Side-chain recognition on the helical surface of a MerR family regulator

The surface covered by the binder is mostly helical: a long strip of leucines and other nonpolar side chains, bordered by acidic residues and arginines. It belongs to a MerR family transcriptional regulator from Betaproteobacteria. The binder, a 94-residue minibinder, meets it with helices 1, 3 and 4. All structures and binding effects described here come from computation, not measurement.

Target sequence: MNLQSTTAVWLNGDGVCQIEYLAEISGLSLDEIEDLIDNEVINPVDPAQSPRMFALEGVATAQMARRLRDDFLLDRHGLALALTLMRRVTQLESELQALRARAGRV

Starting binder: SEIEEEIEKLADKLIEIVEEVLTLLEALSPEVYKEKAKIFEEALKIENPFEKFLKLAELLASIFKFLGENFGGDGEEFKEKFERIIETFKEIEN

Predicted complex (target, then binder):
């Protein structure tokens, strides 16, 4: 079993979980996780289905959100905005890369 | 030109990002906020969209460097993203 040499089983992409487990393993409240979902920082695997299920990427994001909250003493609103900001910066970088390719034949 | 128009749009998005980051910075370190806010105001006066974009991206990198050094490693991740943005932008200028 190579999985016992890793930090967390969920980070290898093998499973999905419900929101209650996401809250438990991340240390965020259910309200904080709902705020992240409402801001599209964390997205369910299948938005059409109930109960909502979340992949390991969502677990990693929620754990990072917990660390940001604690590092910067953010309230619920500030945390959602900080993670939305990270996504906006990533999108900006992607748009700039696309512009470079169009302008430079790279 | 078409490229100038695209850079101007991206600079506008960067302005919005700076405004949000400065709000966070004001809550965390009012003295550093004052310094960075002055630089932001100077950057807004720049008419050349390429120069404006570069100045704004450098400002964000400096803010996140400060945050990473003083509040935790997650600021370093943001700083590195803006450093990559600056490098990509310089390739477009050439």
């Amino acid at each position: 079993m190579n999985l016992q040499s890793t930090t967390a089983v969920w980070l290898n992409g093998d499973g999905v979980c419900q929101i209650e487990y996401l809250a438990e393993i991340s240390g965020l409240s259910l309200d904080e996780i709902e705020d992240l979902i409402d801001n599209e920082v964390i997205n369910p695997v299948d938005p059409a289905q109930s109960p909502r299920m979340f992949a390991l990427e969502g677990v990693a994001t929620a754990q990072m959100a917990r660390r940001l909250r604690d590092d910067f003493l953010l309230d619920r609103h500030g945390l959602a905005l900080a993670l939305t900001l990270m996504r906006r910066v990533t999108q900006l970088e992607s748009e700039l890369q696309a512009l470079r390719a169009r302008a430079g034949r790279v | 030109s078409e490229i100038e128009e695209e850079i101007e749009k991206l600079a506008d998005k960067l302005i919005e990002i700076v405004e949000e980051v400065l709000t966070l910075l004001e809550a965390l370190s009012p003295e550093v906020y004052k310094e960075k806010a002055k630089i932001f105001e100077e950057a807004l006066k720049i008419e050349n969209p390429f120069e404006k974009f570069l100045k704004l991206a450098e400002l964000l990198a400096s803010i996140f460097k400060f945050l990473g050094e003083n509040f935790g490693g997650d600021g370093e991740e943001f700083k590195e993203k803006f450093e990559r943005i600056i490098e990509t932008f310089k390739e477009i200028e050439n």

Each trial alters the best design so far, initially the starting binder, and is judged against it.

1. L10R puts arginine in place of a helix 1 leucine that rests against the target's Leu92, Glu95 and Leu96. The prediction is that it may render the binder less potent, and leucine stays. No reliable bound arrangement emerges, so the new contacts are unknown. A charged group is probably costly to bury between two leucines.

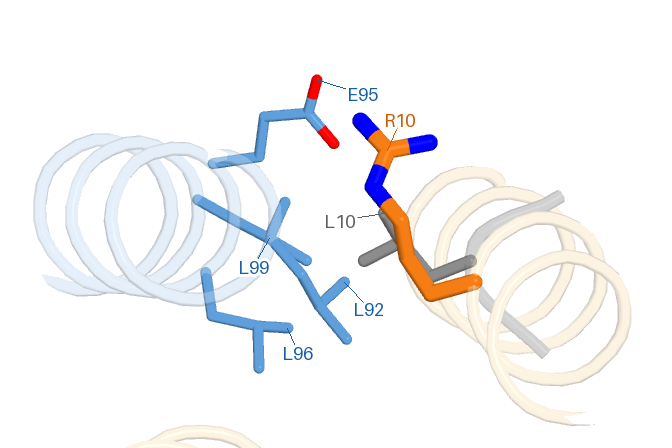
L10R, with the old side chain in gray, the new one in orange, and target residues Leu92, Glu95, Leu96 and Leu99 in blue. Dashes in these pictures mark polar contacts in a single prediction; some don't hold up in repeat predictions, and the text doesn't count them.

2. R84H replaces a helix 4 arginine that forms a salt bridge with the target's Glu93. The computed verdict is that the change is inconsequential, and it is not kept. Histidine hydrogen-bonds to the same glutamate, so one polar contact apparently stands in for another.

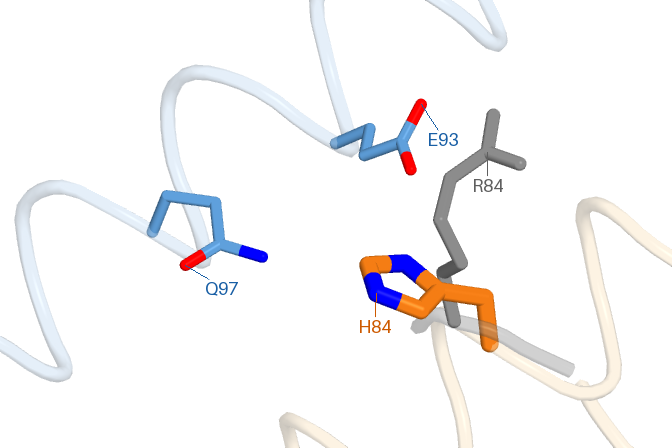
R84H beside the target's Glu93 and Gln97.

3. K81R alters a helix 4 lysine that lies against the target's Met86 and Val89 and hydrogen-bonds to Thr90. For binding to the target, it is predicted to be beneficial, and it is carried forward. Arginine gives up that packing in this model but retains the hydrogen bond and adds a salt bridge to target Glu93. Its broad guanidinium group likely helps by serving both polar partners at once.

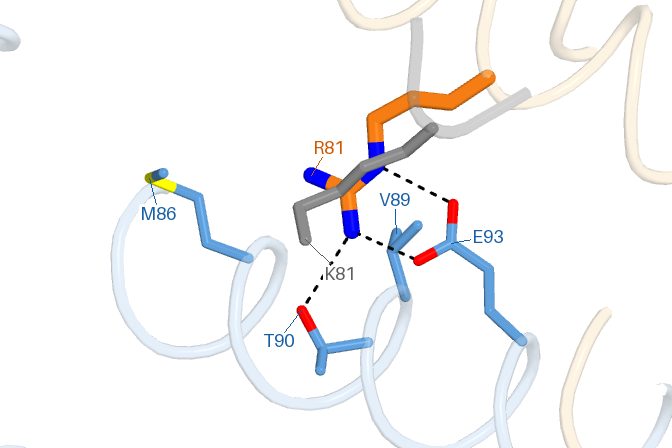
K81R with the target's Met86, Val89, Thr90 and Glu93.

4. K13Q removes the charge from a helix 1 lysine that touches the target's Glu95 and forms an ion pair with it. This is expected to leave an equally good binder, so lysine remains. Glutamine hydrogen-bonds to the glutamate, which suggests that the charge is dispensable here.

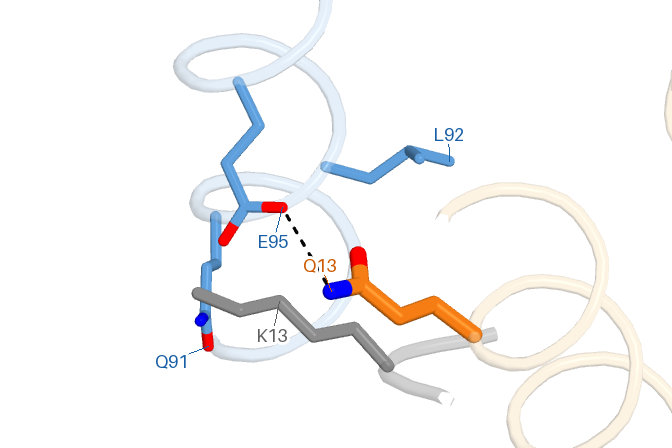
K13Q near the target's Gln91, Leu92 and Glu95.

5. E91D shortens a helix 4 glutamate that lies against the target's Arg100 in a salt bridge. In short, the prediction is no change, and glutamate stays. Aspartate preserves both packing and bridge, perhaps because the flexible arginine accommodates a shorter partner.

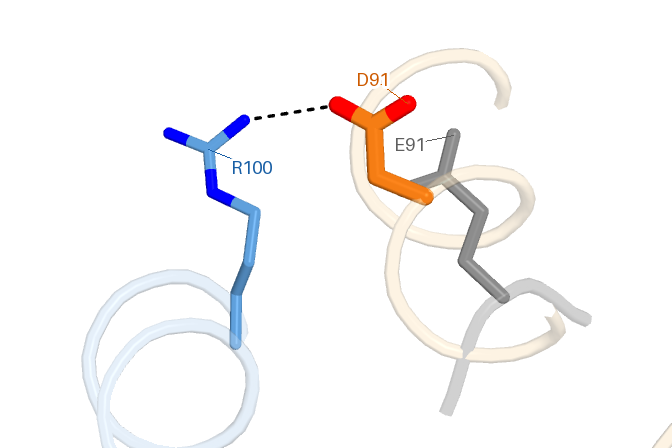
E91D and the target's Arg100.

6. E20I exchanges a helix 1 glutamate, salt-bridged to the target's Arg88, for a branched hydrocarbon. In the model, the variant engages the target more strongly than the best design so far, and E20I joins K81R. Isoleucine settles against target Leu81, Thr84 and Leu85, while several contacts shift elsewhere. Covering this largely nonpolar patch seems to be worth more than the ion pair.

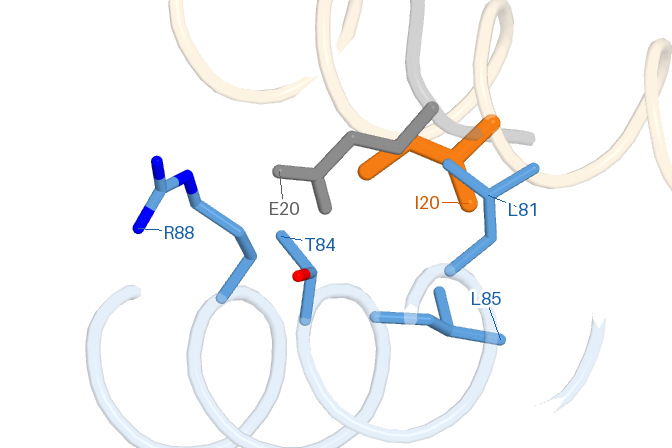
E20I among the target's Leu81, Thr84, Leu85 and Arg88.

7. L14K introduces lysine where a helix 1 leucine contacts the target's Leu92. By prediction, it may render the binder far less potent, and it is set aside. The variant cannot be placed on the target with confidence. A plausible cause is that lysine must shed water to enter a nonpolar site that offers its charge nothing in return.

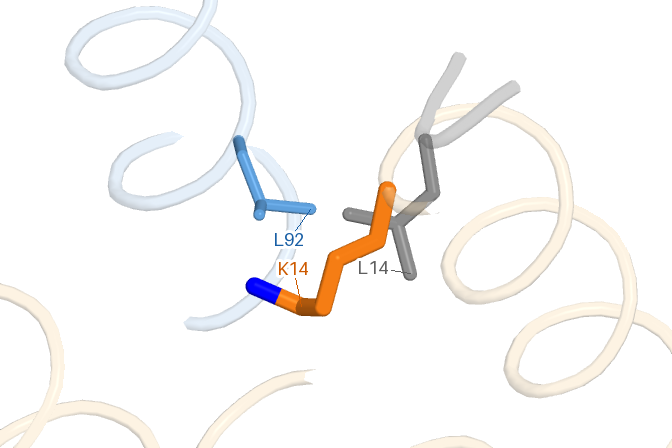
L14K next to the target's Leu92.

8. K13R swaps the helix 1 lysine paired with the target's Glu95 for another cation. The modelled effect is inconsequential, and lysine is retained. Arginine reproduces the packing and the salt bridge, so its larger charged group appears to add little.

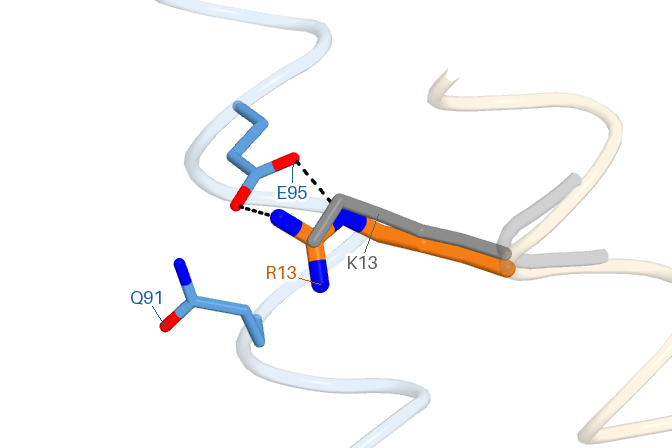
K13R with the target's Gln91 and Glu95.

9. L14W/I20L changes two helix 1 residues: Leu14, which touches the target's Leu92, and Ile20, which covers the target's Leu81, Thr84 and Leu85. For binding, the pair is predicted to be highly detrimental, and neither replacement is kept. There is no trustworthy complex to inspect. Crowding by the bulky tryptophan is a reasonable suspicion, but the two effects are not separated.

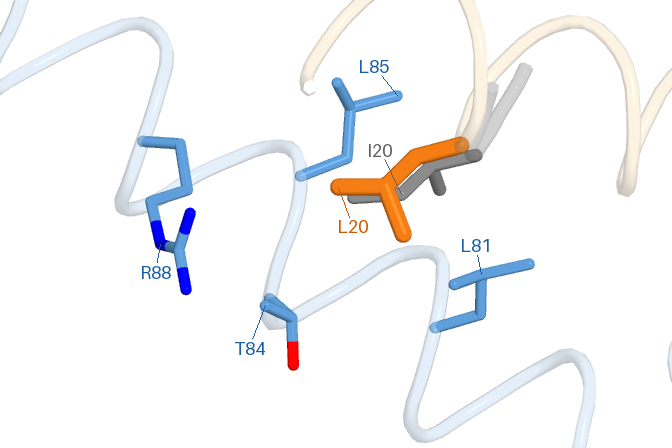
I20L, one part of L14W/I20L, with the target's Leu81, Thr84, Leu85 and Arg88.

10. K13M/D74A replaces the helix 1 lysine paired with target Glu95 and a helix 4 aspartate that touches target Leu68 and Asp71. It is predicted to leave a far stronger binder, and both replacements are carried forward. The binder's Met13 lies along target Gln91, Leu92 and Glu95, and its Lys9 takes over the salt bridge. Its Ala74 fits against target Arg67, Leu68 and Asp71, keeping a backbone hydrogen bond to Asp71, while the neighboring binder Gly73 also bonds to that aspartate. Relief of repulsion between the two aspartates and broader packing by methionine may both contribute; this trial cannot divide the credit.

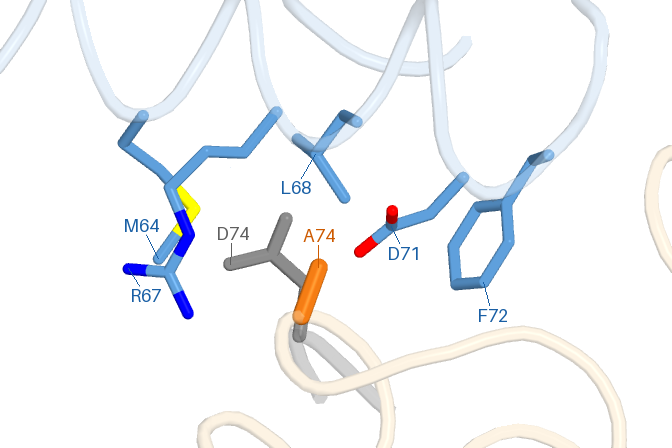
D74A, one part of K13M/D74A, near the target's Arg67, Leu68 and Asp71.

11. L24F/R81P alters a helix 1 leucine touching target Leu81 and the helix 4 arginine that engages target Val89, Thr90 and Glu93. In brief, much worse binding is expected, and the pair is dropped. Phenylalanine reaches target Leu74, Leu81, Ala82 and Leu85, whereas proline only grazes Val89 and Glu93. Proline forfeits the arginine's polar bonds and, lacking a backbone amide hydrogen, may disturb its helix, though this trial alone cannot assign the loss.

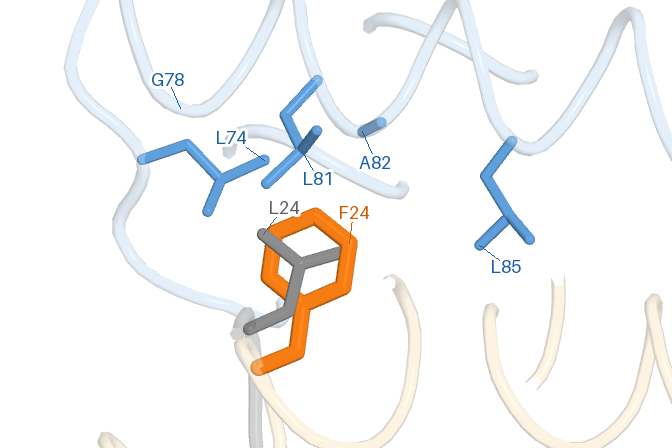
L24F, one part of L24F/R81P, with the target's Leu74, Leu81, Ala82 and Leu85.

12. I85Y enlarges a helix 4 isoleucine seated on the target's Leu92, Glu93 and Leu96. The variant is computed to engage the target about as strongly as the best design so far, and isoleucine stays. Tyrosine holds the same partners, adds target Val89 and hydrogen-bonds to Glu93. The binder's Phe53 and Phe64 lose contacts with target leucines, however, which may cancel the gain.

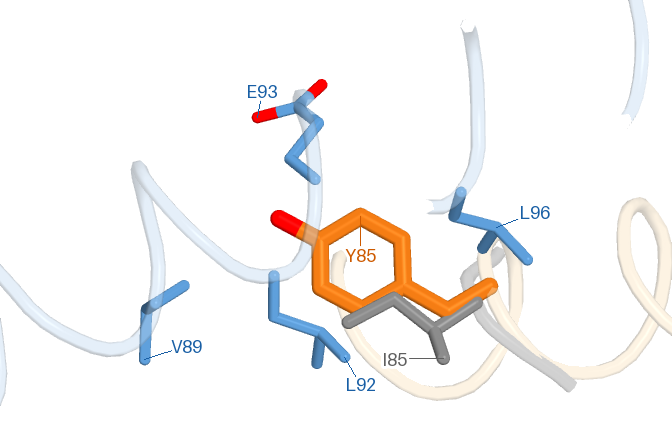
I85Y with the target's Val89, Leu92, Glu93 and Leu96.

13. I3S/L24F changes two helix 1 residues, an isoleucine that just brushes target Leu99 and the leucine on target Leu81. The model suggests it may leave the binder equally potent, and it is not adopted. Serine makes no lasting target contact, while phenylalanine spreads over target Phe72, Leu74, Gly78, Leu81 and Ala82. The contacts do not explain why wider coverage brings no gain. Since L24F is tolerated here, R81P is the likelier cause of the loss in trial 11.

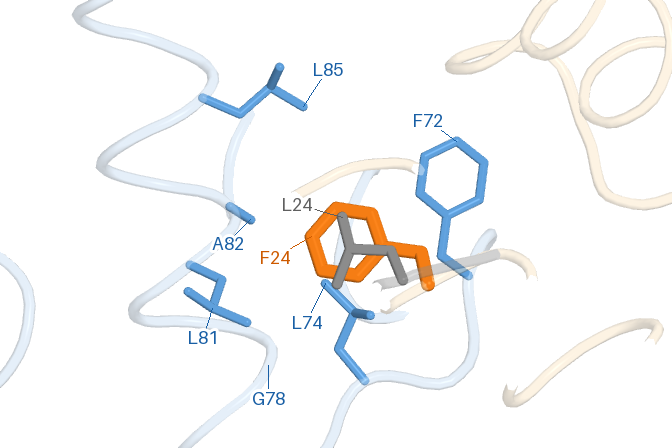
L24F, one part of I3S/L24F, with the target's Phe72, Leu74, Gly78, Leu81 and Ala82.

14. M13Q/I85M replaces the helix 1 methionine on target Gln91, Leu92 and Glu95 and the helix 4 isoleucine on target Leu92, Glu93 and Leu96. The predicted verdict is no real difference, and neither is kept. Glutamine hydrogen-bonds to Glu95, and the new methionine retains the isoleucine's partners. The binder's Met13 thus looks dispensable, which points to D74A as the main contributor in trial 10, although compensation by I85M cannot be excluded.

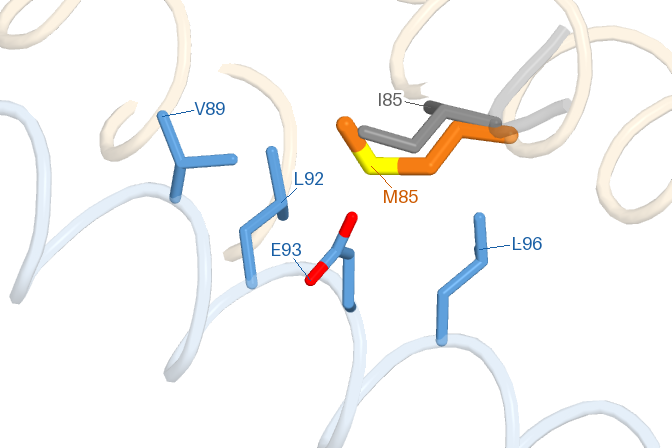
I85M, one part of M13Q/I85M, with the target's Val89, Leu92, Glu93 and Leu96.

15. I85E substitutes an acid for the same isoleucine on the target's Leu92, Glu93 and Leu96. For binding, it is modelled as detrimental, and isoleucine remains. Glutamate still touches Glu93 and Leu96 but loses Leu92, and the binder's Phe53 parts from both leucines. Because tyrosine also displaces Phe53 without a net penalty, the likelier causes are repulsion from Glu93 and a carboxylate in nonpolar surroundings.

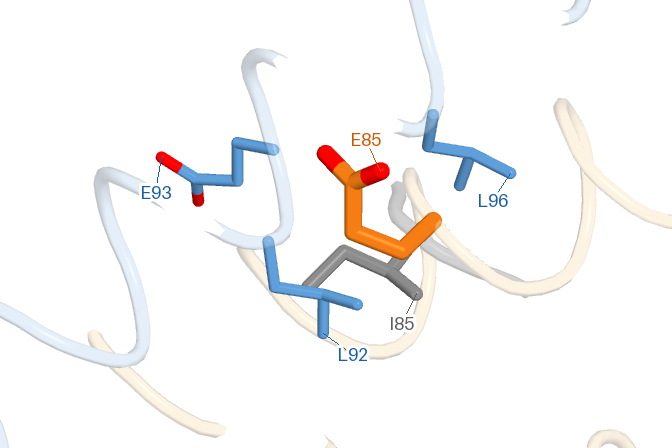
I85E beside the target's Leu92, Glu93 and Leu96.

16. T88V trades a hydroxyl for a methyl group on a helix 4 threonine that contacts the target's Leu96 and Arg100. The expected result is an equally good binder, and threonine stays. Valine, similar in shape, meets the same residues, so the hydroxyl seems to matter little.

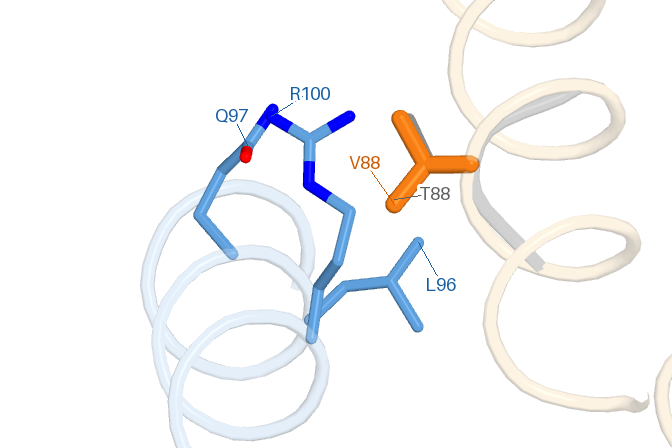
T88V with the target's Leu96, Gln97 and Arg100.

The best design overall is that of trial 10, which carries K13M/E20I/D74A/K81R. It is predicted to bind far better than the starting binder, and its interface is modelled with confidence.

Final binder: SEIEEEIEKLADMLIEIVEIVLTLLEALSPEVYKEKAKIFEEALKIENPFEKFLKLAELLASIFKFLGENFGGAGEEFKERFERIIETFKEIEN

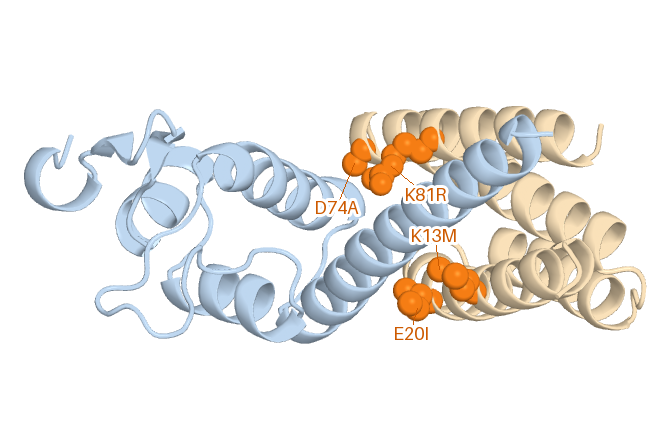
The whole final complex, with the target in pale blue, the binder in pale orange and the side chains of K13M/E20I/D74A/K81R as orange spheres.

The predictions favor a binder that covers this target's nonpolar strip with nonpolar side chains. On the binder, that means leucines at positions 10 and 14 against target Leu92, and isoleucine rather than glutamate at position 20 over target Leu81 and Leu85. Binder position 85 suits an uncharged residue that packs well: isoleucine, tyrosine or, as tested in a pair, methionine.

Along the polar border, they favor arginine at binder position 81, reaching target Thr90 and Glu93, and probably a small neutral residue at position 74 beside target Asp71, though alanine there is introduced only together with Met13. Binder positions 13, 84, 88 and 91 accept the alternatives tried, each of which keeps a contact with the same partner.

The predictions argue against positive charge at binder positions 10 and 14 and against an acid at position 85. Less directly, from paired replacements, they also advise against an acid at position 74, tryptophan at position 14 and proline at position 81.